Mutating a minibinder against a Clostridium HEPN domain-containing protein

The target, a HEPN domain-containing protein from Clostridium: MIKIKINGADPDTFNKNYKDAKAYHNRAEQFLSEGQYPSVVFNVASIALERYLIALGNLYGIDAENHNYGSLMDSVEIVIDFPEDLNKEIRFLDVVYDICSVDNSYSKNPDLLDLHQILVICSKVKNIIDEINDYPQNF

The starting design, a 70-residue minibinder: MSPETEALVEELIAELKEAYREDDNPLGPTEHQLERWIKLGVAELLSLPPEQQPEFFRRYVAGFEEILAL

The site is largely helical. Target Y24, Y37, V40, V44 and I47 offer packing surfaces, S39, N43 and N109 offer hydrogen bonds, and R27, E50 and R51 carry charge. The binder meets them with a loop (L27 to P29), helix 2 (including Q33, W37, L40 and E44) and helix 3 (including Y60, E66 and I67).

All structures and binding outcomes here are computed predictions, not measurements. Each design is made from the running best, initially the starting design, and compared with it. Mutations are always in the binder.

We begin with Q33E and E55A. Q33 lies against target I47 and hydrogen-bonds to E50, while binder E55 grazes target Y37. Honestly, the mutant looks like a step backward in the prediction. E33 gains a salt bridge to target R51 but sits near E50, so repulsion may outweigh the gain.

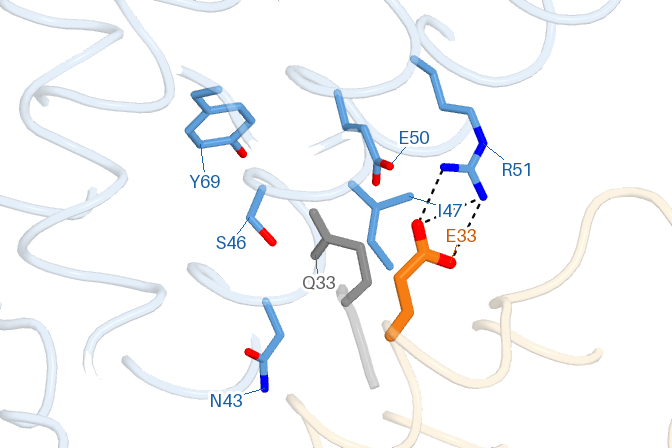
Q33E near target I47, E50 and R51, with the old side chain gray, the new one orange and target residues blue. Dashes in these pictures mark polar contacts in a single prediction; the text follows the consensus of the predictions, so the two can differ.

Next come Q33L, W37N and R59W. Along helix 2 from Q33, W37 covers target V40, N43 and V44; R59, in helix 3, rests on target Y37. This variant is predicted to lower affinity sharply. No reliable binding mode emerges, and losing the broad tryptophan ring is one possible cause.

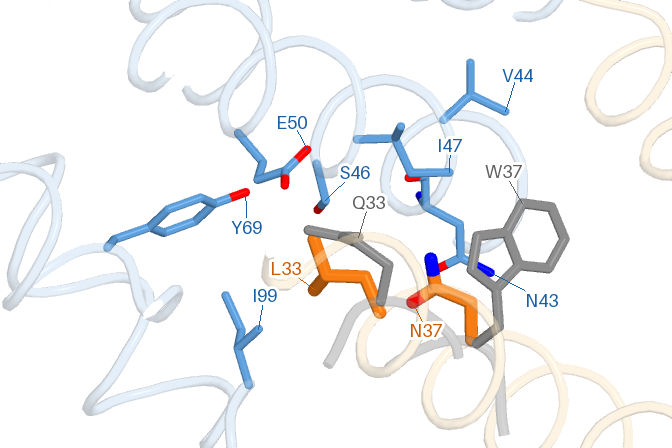
Q33L and W37N beside target N43, V44, I47 and E50.

R36Y and F56Y introduce tyrosines. R36 hydrogen-bonds to target Y69 and touches Y97, while binder F56 meets target Y37. According to the structural model, the pair greatly decreases binding. The binder's placement is uncertain, so contacts cannot explain why.

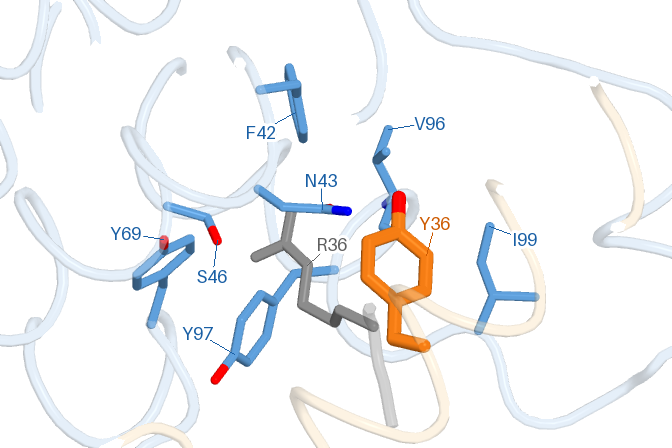
R36Y among target S46, Y69 and Y97.

E66F, I67V and L70H alter the binder's C-terminal end. E66 forms a salt bridge with target R27, I67 touches target Y24 and V44, and L70 also meets that tyrosine. The prediction looks like a large step backward, with no dependable pose. Giving up a charge pair and hydrophobic bulk together may loosen this end.

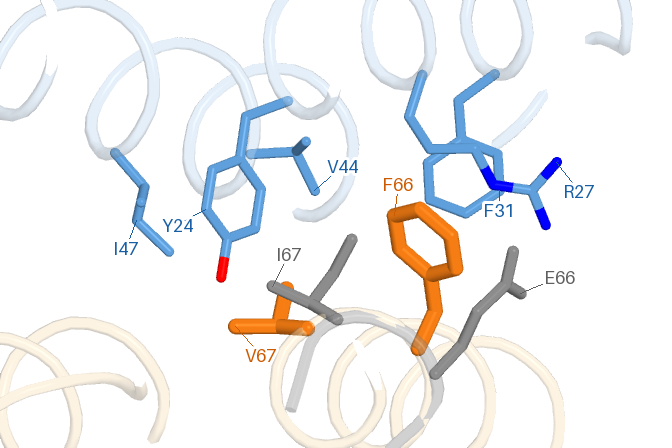
I67V and E66F near target Y24, R27 and V44.

Now take L27K, W37Y and E66A. L27 touches target K16 and bonds through its backbone to R51; binder W37 and E66 hold the target's valines and R27, respectively. The variant is computed to be strongly affinity-lowering. K27 gains a salt bridge to target D20, but Y37 leaves the valines and A66 cannot pair with target R27. Those losses probably dominate.

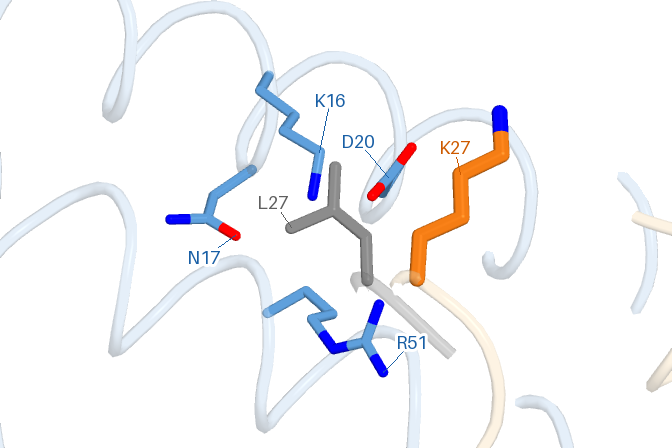
L27K beside target K16, D20 and R51.

Q33S and E44S shorten polar side chains in helix 2. Q33 bonds to target E50, while E44 lies against target Y37 and bonds to S39 and N109. According to the model, binding decreases. S44 still bonds to target S39 and N109 but loses its packing and the bond to the S39 backbone, and binder S33 hardly reaches the target. Serine seems too short.

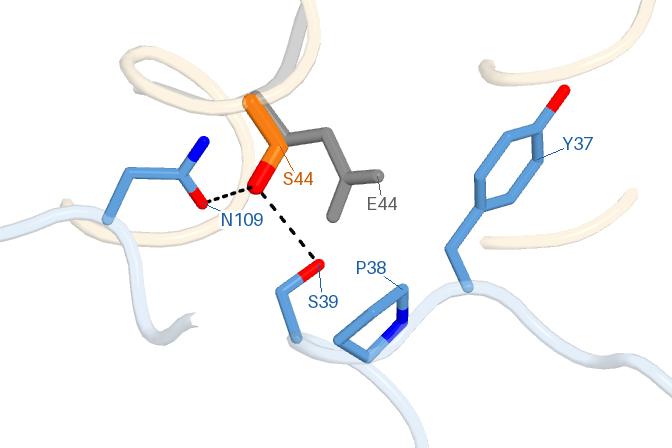
E44S near target Y37, S39 and N109.

Q33D and I67V change the residues facing target I47 and E50, and Y24 and V44, respectively. Honestly, the modelled mutant looks like a wash. D33 pairs with target R51 despite the nearby E50, and V67 loses target V44. Binder R36 and L40 pick up contacts, so gains and losses may cancel.

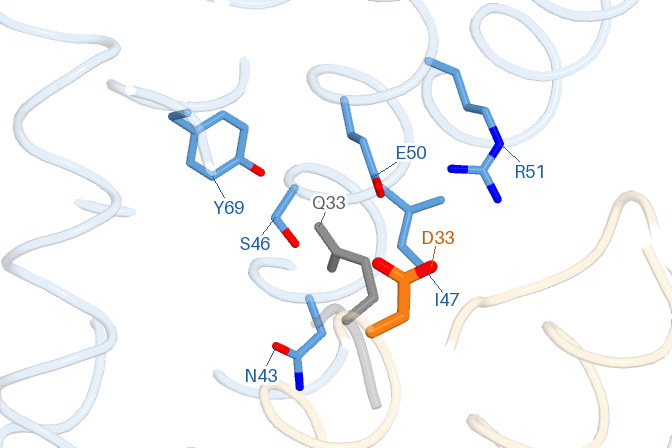
Q33D beside target I47, E50 and R51.

P29E, Q33I and W37Y replace the proline and glutamine on target I47 and the tryptophan on target V40 and V44. Predicted affinity falls steeply, and the model cannot settle on a complex. W37Y is a suspect, since tyrosine missed the valines earlier, but it is not isolated.

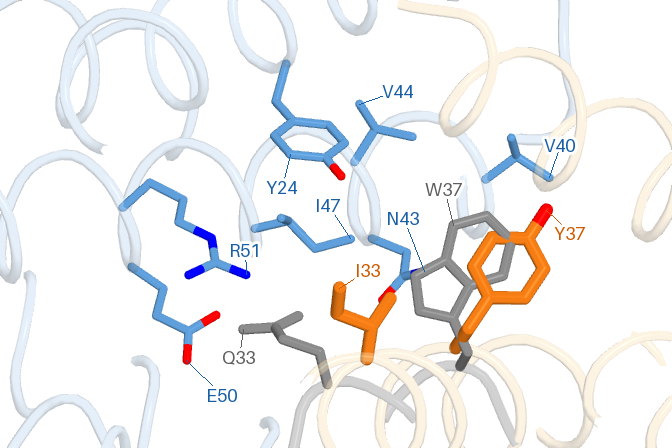
Q33I and W37Y near target V40, N43, V44 and I47.

P29L, E44Q and I67V span the interface, where the original residues touch target I47, Y37 and V44, respectively. The structural model indicates decreased binding. L29 keeps target I47, and Q44 keeps its hydrogen bonds but leaves target Y37, while V67 again misses target V44. Thinner packing is a plausible cause.

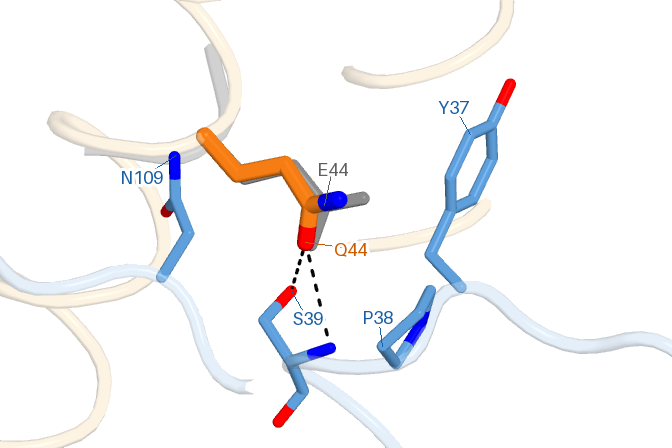
E44Q beside target Y37, S39 and N109.

Consider T30L with L40D. T30, in the loop, only brushes the target, whereas L40 nestles among target F42, N43, Y97 and P110. This looks like a major setback in the prediction. There is no trustworthy pose, but burying a carboxylate among mostly nonpolar neighbors is probably costly.

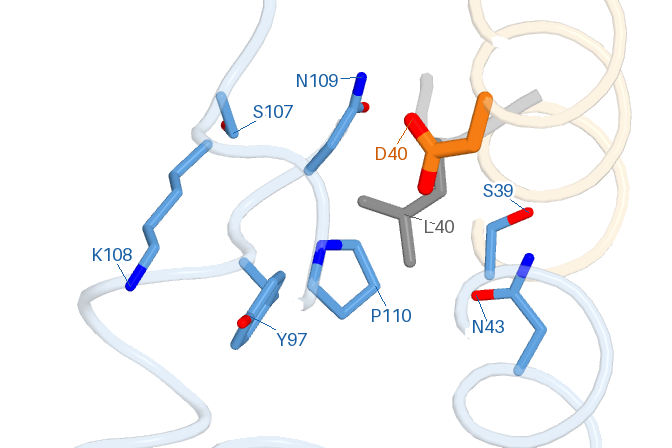
L40D among target N43, Y97 and P110.

Q33I, E44Y and S47T change side chains that hydrogen-bond to target E50, S39 and N109, respectively. The variant is predicted to be strongly affinity-lowering. Its position is unresolved, though isoleucine cannot make glutamine's hydrogen bond and tyrosine may fit poorly by target S39.

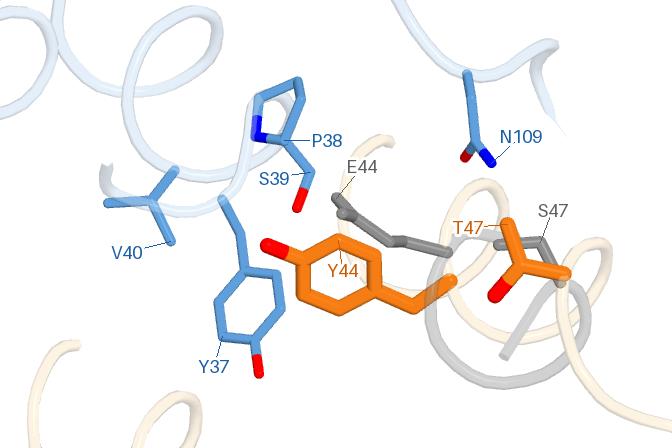
E44Y and S47T near target Y37, S39 and N109, with the variant laid onto the earlier design's pose.

L40E and V42L change the leucine against target F42 and Y97 and a valine with no lasting target contact. According to the model, binding decreases greatly, and no convincing complex forms. As with aspartate, the likely problem is charge at binder position 40.

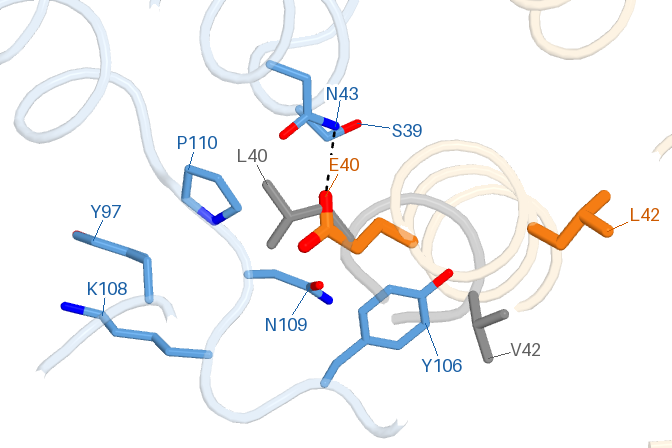
L40E and V42L with target N43, Y97 and P110.

M1P, Q33D and L46E combine a change at target E50's partner with changes at residues that make no steady contact. The prediction looks like a step backward. D33 sits near target E50, now without the R51 bridge; binder L40 loses target Y97, and E44 loses its bond to the target S39 backbone. Uncompensated repulsion or a shift in helix 2 could be responsible.

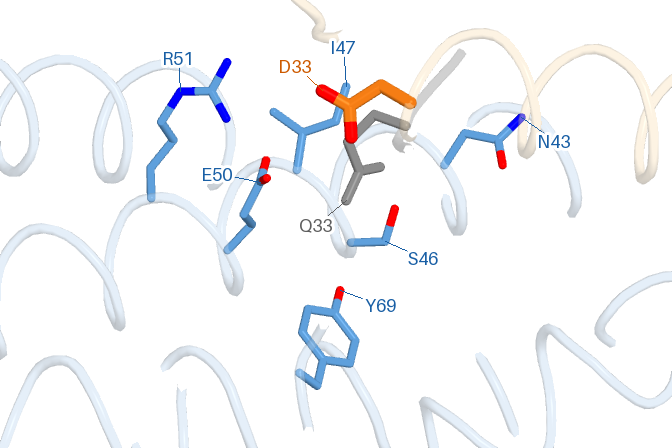
Q33D near target I47, E50 and R51.

H32N and L70F replace a histidine touching target N68 and the terminal leucine on target Y24. The variant is computed to lower affinity. F70 spreads over target A23, Y24 and R27, but N32 loses touch with the target, which may cost more than the ring adds.

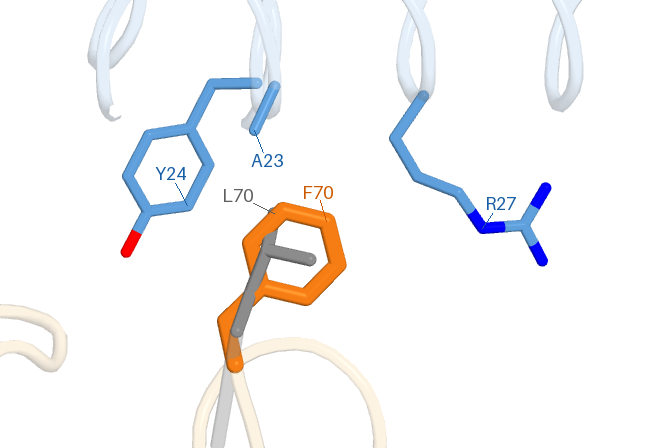
L70F beside target A23, Y24 and R27.

G28E and E66D come next. G28 bonds through its backbone to target R51, and E66 pairs with target R27. According to the structural model, the pair increases binding, and it becomes the running best. Those interactions persist, while binder L27 trades target K16 for Y24 and I47, and binder P29 gains target H67. A reseated loop may explain the gain, but neither mutation is tested alone.

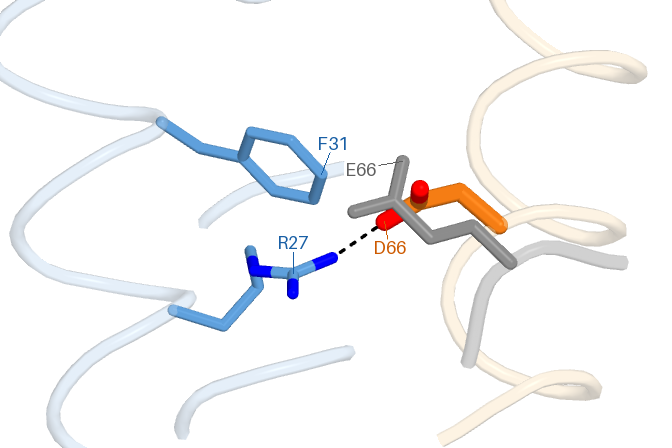
E66D beside target R27 and F31.

With G28E and E66D carried forward, we try W37S and S47H. W37 covers the target's valines, and S47 bonds to target N109. Honestly, the modelled mutant looks far worse. S37 bonds to target N43 but leaves the valines, and H47 merely leans on target N109. A small polar group probably cannot replace tryptophan's hydrophobic surface.

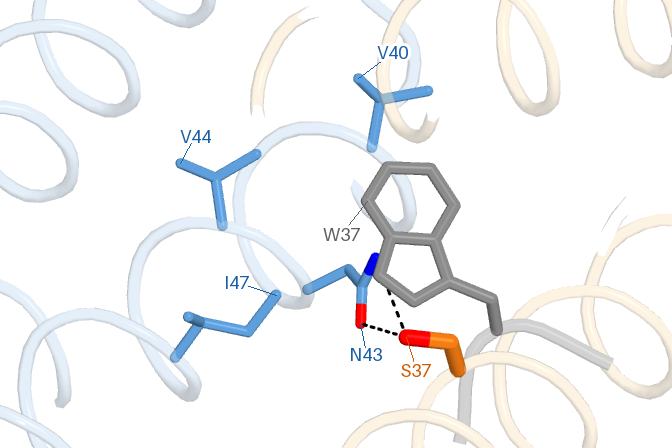
W37S near target V40, N43 and V44.

Now take P29L, A43Q and G63A. In the running best, P29 meets target R51, I54 and H67, A43 grazes target S107 and N109, and G63 has no steady partner. The variant is predicted to enhance affinity and becomes the running best. L29 rests on target I47, Q43 bonds to target N109, and A63 touches target V40, although the binder loses some contact with target E50. Any of the mutations may help; alanine also favors a helix more than glycine does.

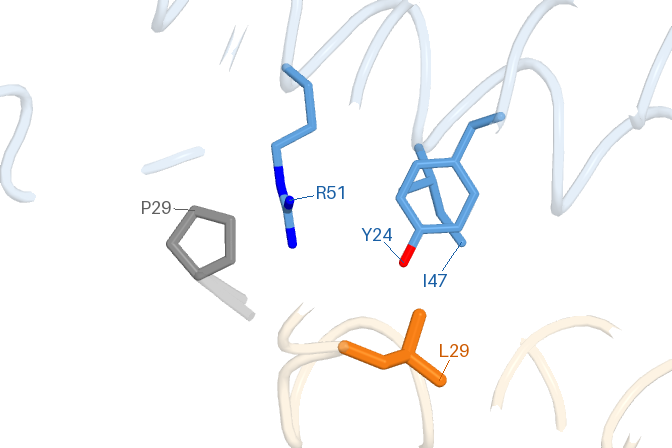
P29L near target Y24, I47 and R51, with the earlier binder laid onto the variant's pose.

On that background come R59K and A63G, at residues touching target Y37 and V40, respectively. According to the model, binding decreases. K59 keeps target Y37, but G63 loses target V40, and binder I67 and L70 slip off target R27. This suggests the alanine methyl matters, though R59K may contribute.

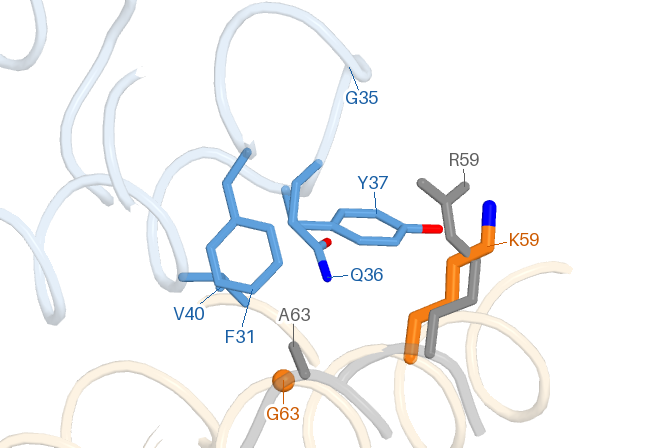
R59K and A63G near target F31, Y37 and V40.

The overall best carries G28E, P29L, A43Q, G63A and E66D, and is predicted to bind far better than the start: MSPETEALVEELIAELKEAYREDDNPLELTEHQLERWIKLGVQELLSLPPEQQPEFFRRYVAAFEDILAL

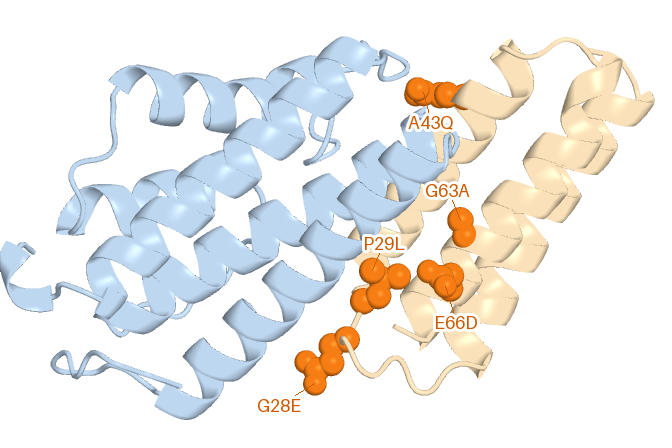
The whole final complex, with the target pale blue, the binder pale orange and side chains that differ from the start as orange spheres.

The predictions favor a hydrophobic center: binder W37 over target V40 and V44, with binder Y60 and a small A63 also on target V40. Around it, binder L29 and Q33 cover target I47, binder F56 and R59 meet target Y37, and aliphatic L27, I67 and L70 gather on target Y24.

They also favor matched polar partners: binder Q33 with target E50, R36 with target S46, Q43 with target N109, E44 with target S39, an acid at 66 with target R27, and the loop backbone with target R51. Because the mutations come in groups, each preference is an inference. On that evidence, keep leucine rather than an acid at binder position 40, and avoid shrinking W37, removing the acid at 44 or 66, or making position 33 hydrophobic.